Q: How can a small protein grip a site where leucines and isoleucines lie among charged side chains and exposed loop backbone?

A: In general, it has to cover the greasy surface without stranding polar groups away from water. Here the target is UPF0434 protein EBU74_07460 from a Betaproteobacteria bacterium. All structures, and all verdicts on whether binding rises, falls or holds, are computed rather than measured.

Q: The target's sequence is: MDSKLLEILACPRSKQPLTMGKGGRYLICESERIAYPIIDGIPHLLESSAIALQDITTADLAAPDHSPAANTPN

The starting 92-residue minibinder is: GNVTLRMERDGKSMRRTFIFESKEVRPLTITVDAGKKVERAARIGETMPMQAELIFNFYKKQNDPRKAARVIQKMFVAMLRSEGFSVLSIIN

This is the structural model for those sequences.
């Protein structure tokens, strides 16, 4: 799927545009703090497929500017 | 918008037929073996028309509306399969 297309698709919940995660595995809805998985190049834009951002690895997030000591697991 | 989705049922089978209609391309018809998963079908019916309109607009600007139909088909089929439907036929 065209990568530029993926960034124009809408969150089914918020209706807002989505952001590609750093690892290319998720489309992220920042306002709802959820992610939708990309499987075989296809985003699964379903409420049933939504994953809370706290449940995915930081390697897959868009890199927020955070202090590493506050959020880095040891 | 310019894209609609409707769902038809065979009254004596567990099949469901999704029909994607627009003014710009021929209808996309997908038949699945739904079994008892009607609630999951409704969830797809809530999101796919919006996504399809965005996809059509993207490829229409590139003068490639047939690619939009192919992308919608791939996305819709993948989402149907993730909800547990078996795809029996695809017609466009």
């Amino acid at each position: 799927m065209d990568s530029k297309l993926l960034e124009i698709l809408a969150c089914p919940r918020s209706k807002q545009p989505l952001t590609m995660g750093k690892g290319g595995r998720y489309l992220i809805c920042e306002s709802e703090r959820i992610a939708y998985p990309i499987i075989d190049g296809i985003p699964h834009l379903l409420e049933s497929s939504a994953i809370a951002l706290q449940d995915i690895t930081t390697a897959d997030l868009a890199a927020p500017d955070h202090s590493p000591a506050a959020n880095t697991p040891n | 918008g310019n894209v609609t989705l409707r769902m038809e049922r065979d009254g004596k089978s567990m099949r469901r037929t999704f029909i994607f209609e627009s003014k710009e391309v021929r209808p996309l018809t997908i038949t699945v073996d739904a079994g008892k998963k009607v609630e999951r079908a409704a969830r797809i019916g809530e999101t796919m028309p919006m996504q399809a309109e965005l996809i059509f607009n993207f490829y229409k600007k590139q003068n490639d509306p047939r690619k939009a139909a192919r992308v919608i088909q791939k996305m819709f089929v993948a989402m149907l399969r993730s909800e547990g439907f078996s795809v029996l036929s695809i017609i466009n």

Binder Gln51, in the first helix, hydrogen-bonds to the backbone of target Ala10 and rests against Leu45. Does Q51H make the binder stickier?

A: No, it is predicted to be about equally sticky, and is not kept. Histidine retains target Leu45 but loses the hydrogen bond, while binder Ile55 leaves target Leu9. That bond appears dispensable.

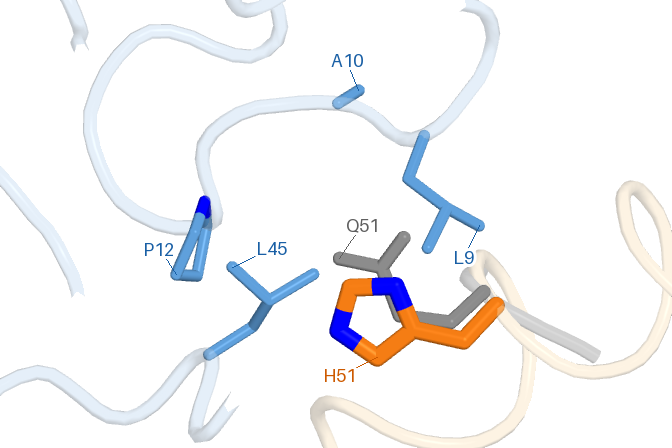
Q51H near target Leu9, Ala10, Pro12 and Leu45, with the old side chain gray, the new one orange and target residues blue. In every panel, a dashed line is a polar contact in that particular model; the text follows the consensus of the predictions, so the two can differ.

Q: Binder Glu53, in the same helix, has no steady target contact. What would you anticipate from E53D?

A: A predicted improvement, making this the best design so far. The shorter aspartate keeps the charge and also makes no lasting contact, so the contacts do not explain the gain.

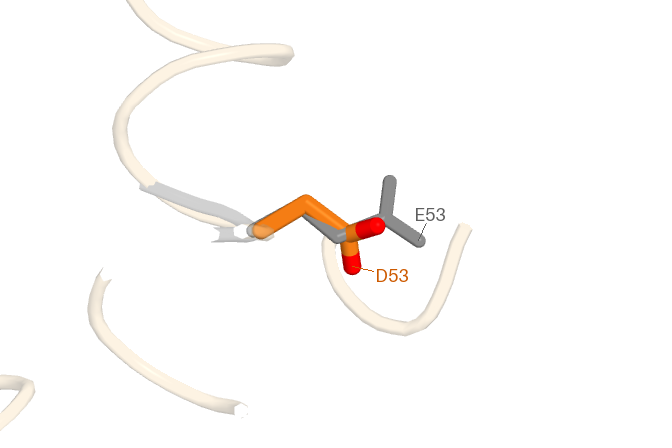
E53D, with no target residue close enough to draw.

Q: Binder Ile44, in the first helix, leans on target Leu46. How does I44Y affect the bound state?

A: It is predicted to be destabilised. Tyrosine still meets Leu46, but its bulky ring may fit there less well than a compact aliphatic group.

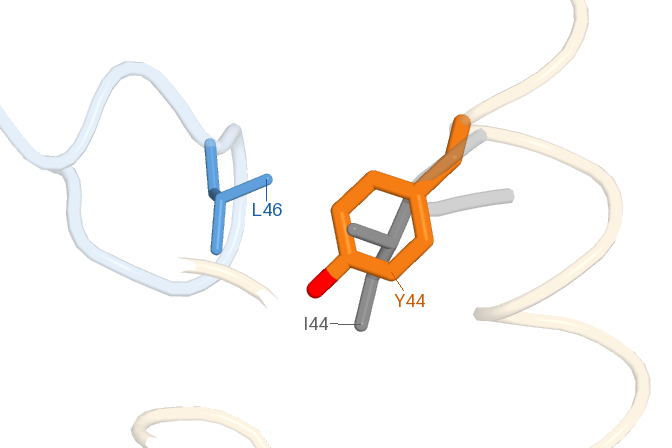
I44Y beside target Leu46.

Q: Binder Met50, further along that helix, touches target Ala10 and Lys15. Is the M50I candidate stickier?

A: No, less sticky in the prediction. Isoleucine keeps Lys15 but loses Ala10, probably because it lacks methionine's flexible reach.

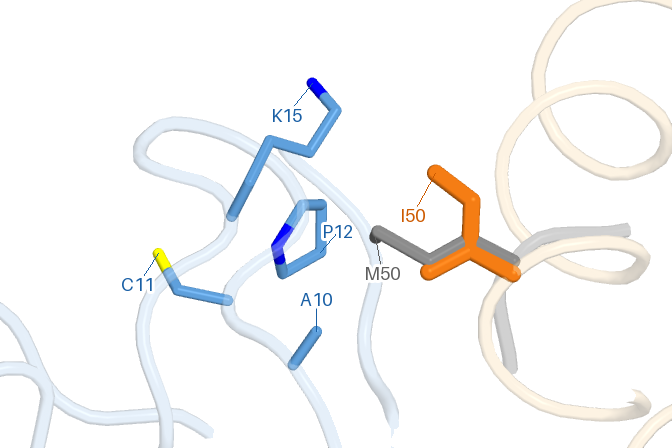
M50I with target Ala10, Cys11, Pro12 and Lys15.

Q: Binder Tyr59, also in the first helix, lies against target Leu5. What would you expect from Y59D?

A: A large predicted decline, with no reliable bound arrangement. Replacing an aromatic ring with a small charged group plausibly uncovers that leucine.

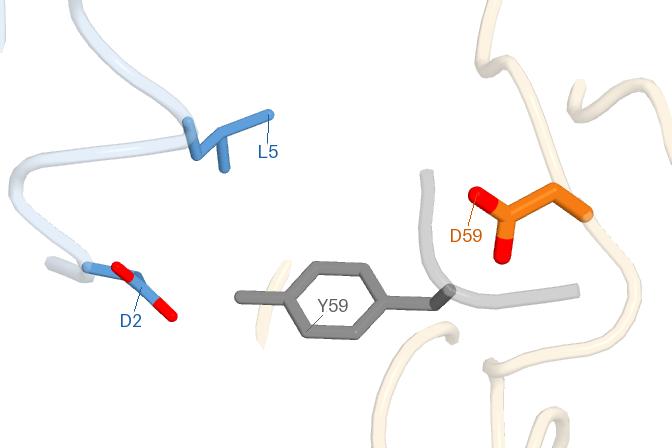
Y59D laid onto the earlier design's pose, near target Asp2 and Leu5.

Q: Neighbouring binder Phe58 covers target Asp2, Lys4, Leu5 and Ile8. What does F58W do to the bound state?

A: The prediction has it destabilised. Tryptophan loses Asp2 while keeping the rest, and binder Ile55 parts from target Leu5. The wider ring may disturb the packing along the target's helix.

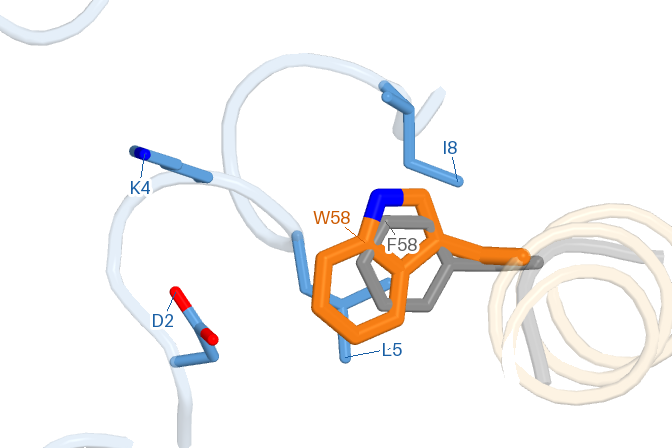
F58W against target Asp2, Lys4, Leu5 and Ile8.

Q: Binder Glu21 sits in a loop and Asn57 in the first helix, neither steadily touching the target. Do E21P and N57D together add stickiness?

A: Yes, this candidate is predicted to be stickier and becomes the best design so far, retaining E53D. Neither new residue gains a steady contact, and binder Lys74 leaves target Ile42. Proline might stiffen the loop, or the shifted charges might help, but the contacts give no explanation and neither mutation can be credited alone.

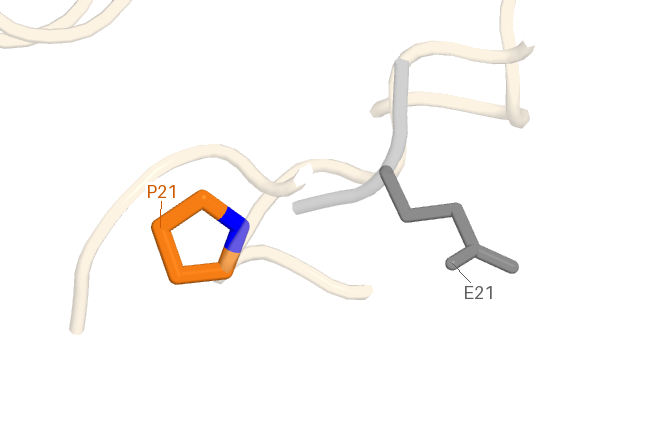
E21P, with the old binder laid onto the new pose and no target residue near enough to draw.

Q: Back at binder Gln51, by target Ala10 and Leu45, what would you anticipate from Q51R?

A: A steep predicted decline, and the binder cannot be placed with confidence. Since histidine is tolerated, arginine's length and charge are likelier culprits than a missing hydrogen bond.

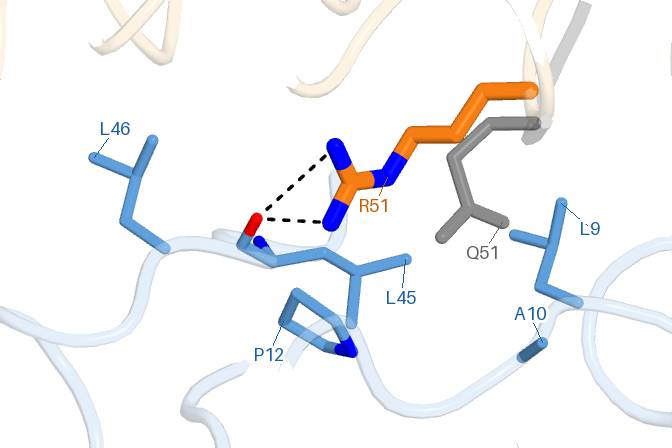
Q51R among target Leu9, Ala10, Pro12, Leu45 and Leu46.

Q: Binder Met79, in the second helix, now rests on target Leu46. How does the bound state respond to M79I?

A: It is computed to be less stable. Isoleucine touches target His44 as well as Leu46, and binder Lys74 regains target Ile42. However, binder Val71 loses target Met1, and binder Glu83 loses its hydrogen bond to target Ser48. Branching near the backbone may shift how the helix sits.

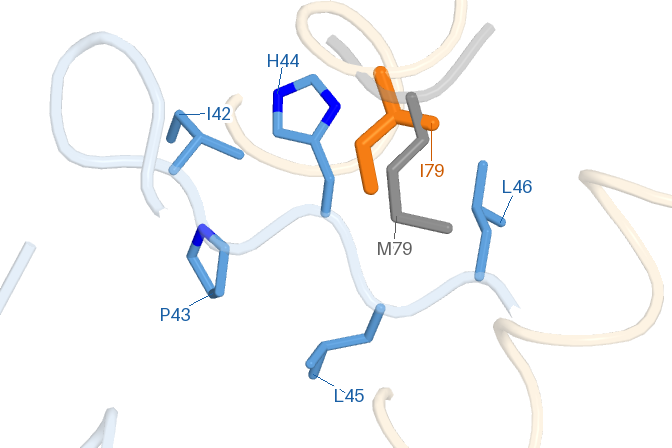
M79I facing target Ile42, Pro43, His44, Leu45 and Leu46.

Q: Next door, binder Ala78 touches target Ile42. Does A78F make the binder stickier?

A: No, it is predicted to be far less sticky. The ring reaches target Ile39 and His44 besides Ile42, but probably crowds a spot suited to something small. More contact need not mean better fit.

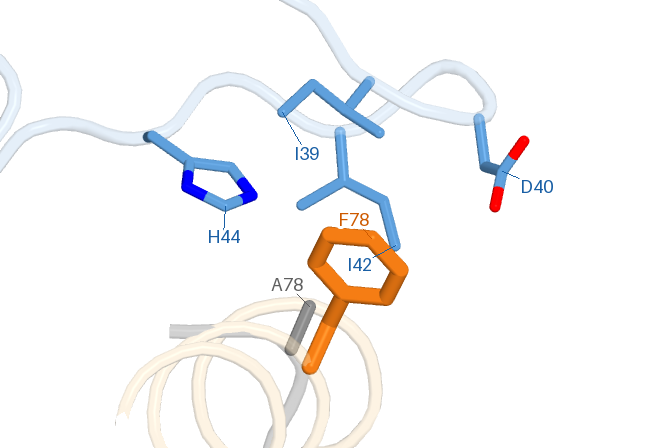
A78F with target Ile39, Asp40, Ile42 and His44.

Q: Binder Ile55, in the first helix, meets target Leu5 and Leu9. What do you expect of I55W?

A: A large decline in predicted binding, with no trustworthy pose. Tryptophan is presumably too big to nestle against these leucines.

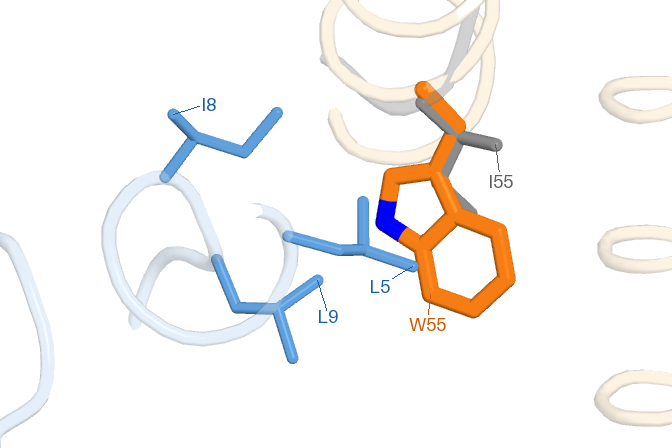
I55W beside target Leu5, Ile8 and Leu9.

Q: In the binder's second helix, Ala78 touches target Ile42, while Glu83 lies against target Leu46 and hydrogen-bonds to Ser48. How do A78S and E83H together affect the bound state?

A: It is essentially unaltered in the prediction, so neither is kept. Serine retains Ile42 and hydrogen-bonds to target His44, while histidine keeps the Ser48 bond but loses Leu46. Binder Thr47 also gains a hydrogen bond to the backbone of target Leu45. Gains and losses may cancel.

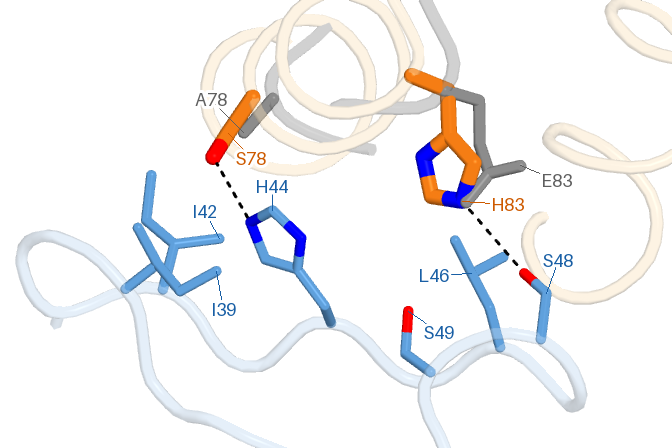
A78S and E83H near target Ile42, His44, Leu46 and Ser48.

Q: Binder Gln51 meets target Ala10 and Leu45, and binder Ile55 meets target Leu5 and Leu9. Do Q51E and I55H make a stickier candidate?

A: No, a far less sticky one is predicted, with no dependable docking. A charge and a polar ring probably suit this greasy surface poorly, though their effects cannot be separated.

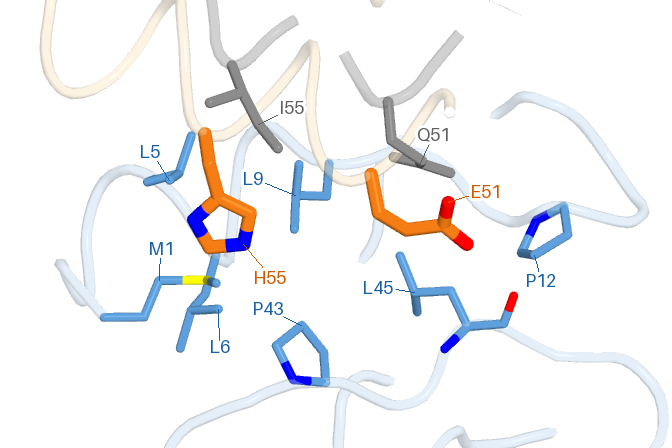
Q51E and I55H laid onto the earlier design's pose, near target Leu5, Leu9, Pro12 and Leu45.

Q: What would you anticipate from E83N, where the binder's glutamate contacts target Leu46 and Ser48?

A: Essentially no predicted change, so glutamate stays. Asparagine gives up Leu46 but preserves the Ser48 hydrogen bond, and binder Lys74 picks up target Ile42. A polar partner seems sufficient here, without the negative charge.

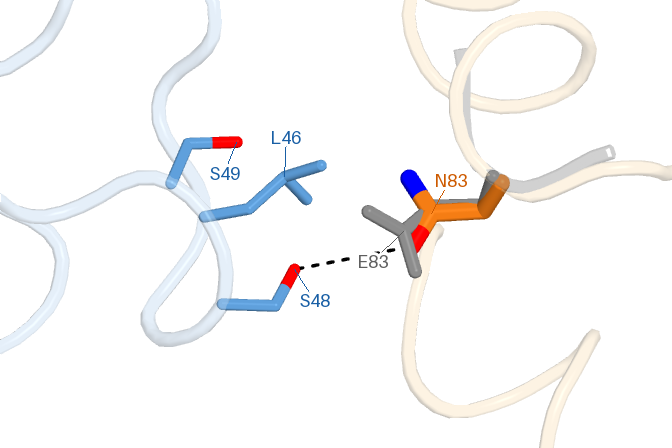
E83N by target Leu46, Ser48 and Ser49.

Q: Binder Met75, in the second helix, sits against target Ile42 and Leu45. What is the impact of M75Y on the bound state?

A: It is predicted to be strongly destabilised. Tyrosine keeps Ile42 but trades Leu45 for target Met1 and Pro43. Binder Lys74 gains target Ile42, while binder Ile44 loses target Leu46. A rigid ring apparently cannot follow this surface as methionine does.

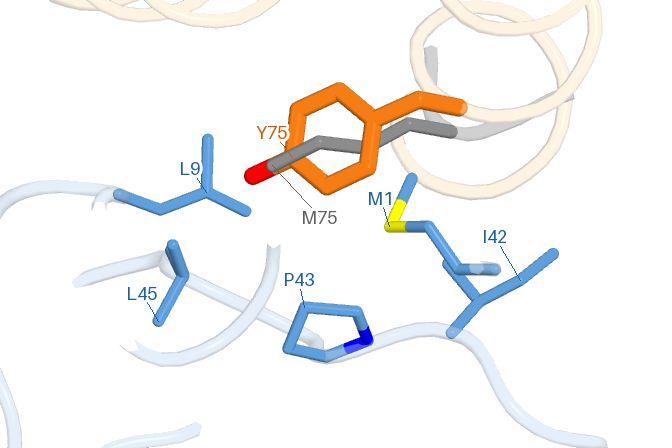
M75Y among target Met1, Leu9, Ile42, Pro43 and Leu45.

Q: Binder Leu54, in the first helix, fits against target Ile8, Leu9 and Ala10. Does L54N increase stickiness?

A: No, predicted stickiness falls sharply. Asparagine only grazes those residues, and its amide is probably a poor substitute for leucine on a nonpolar patch.

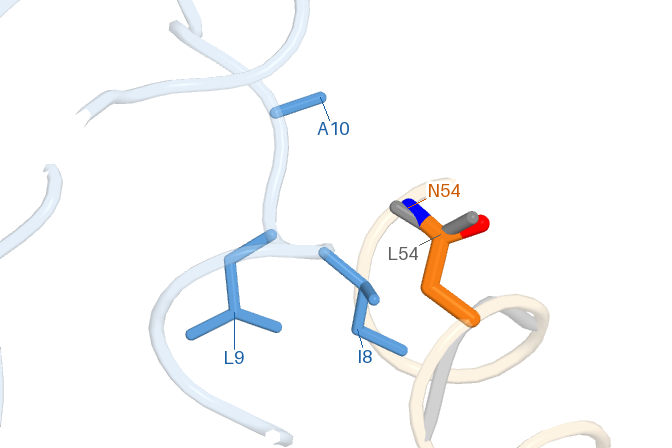
L54N opposite target Ile8, Leu9 and Ala10.

Q: Returning to binder Phe58, over target Asp2, Lys4, Leu5 and Ile8, what would you expect from F58Y?

A: About the same predicted binding, so phenylalanine stays. Tyrosine preserves those contacts and adds a hydrogen bond to Asp2. Its ring seems to fit where tryptophan's struggles, while the bond may merely replace one to water.

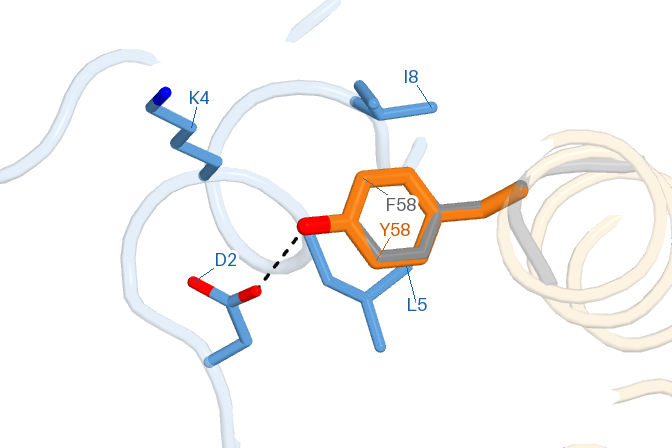
F58Y with target Asp2, Lys4, Leu5 and Ile8.

Q: Binder Tyr59 touches target Leu5, and binder Met75 touches target Ile42 and Leu45. How does the bound state fare with Y59V and M75F?

A: It is greatly destabilised in the prediction. Valine has no steady contact, and phenylalanine keeps Leu45 but swaps Ile42 for target Leu9 and Pro43. Binder Val71 gains target Leu5, but binder Ile55 loses it, and binder Phe58 loses target Asp2. Both a shortened reach and a stiff ring may contribute.

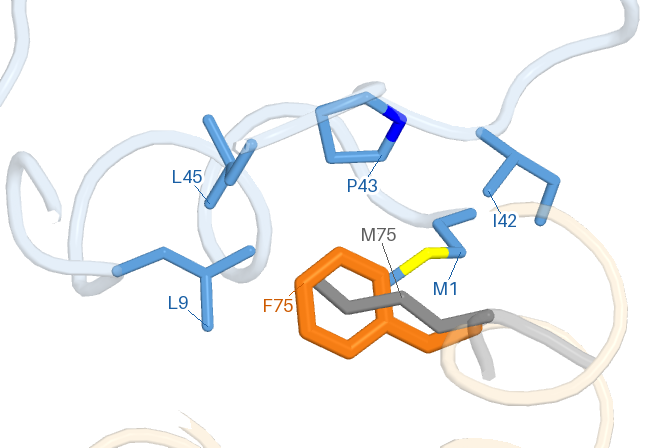
M75F near target Met1, Leu9, Ile42, Pro43 and Leu45.

Q: Which design is best overall?

A: The one carrying E21P, E53D and N57D, which is predicted to bind far better than the start, with a confidently modelled interface. None of these residues steadily touches the target. Its sequence is: GNVTLRMERDGKSMRRTFIFPSKEVRPLTITVDAGKKVERAARIGETMPMQADLIFDFYKKQNDPRKAARVIQKMFVAMLRSEGFSVLSIIN

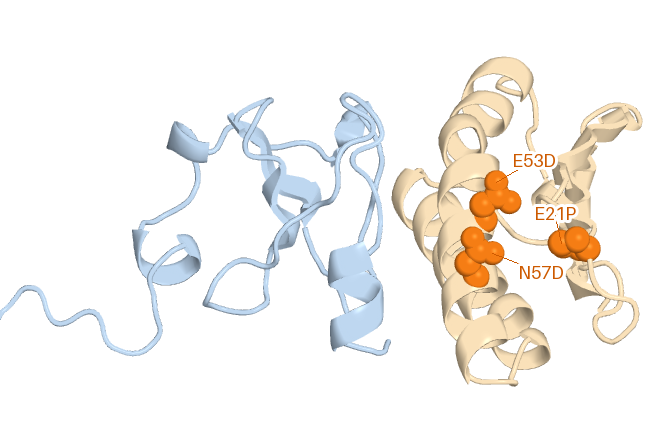
The whole final complex, with the target pale blue, the binder pale orange and side chains that differ from the start as orange spheres.

Q: What does this target want from a binder?

A: The predictions favor closely fitted nonpolar side chains on two helices. On the first, binder Leu54 and Ile55 cover target Leu5, Ile8, Leu9 and Ala10, alongside phenylalanine or tyrosine at 58 and tyrosine at 59. Compact Ile44 meets target Leu46, flexible Met50 reaches target Ala10 and Lys15, and position 51 accepts glutamine or histidine.

On the second helix, they favor methionines at 75 and 79 against target Ile42, Leu45 and Leu46, a small residue at 78, and a hydrogen-bonding partner for target Ser48 at 83.

They disfavor larger rings at 44, 55, 58, 75 and 78, isoleucine in place of methionine at 50 or 79, arginine at 51, and small polar groups at 54 or 59. Extra hydrogen bonds bring no clear predicted benefit, so the favored course is to preserve this packing and explore positions outside the contact surface.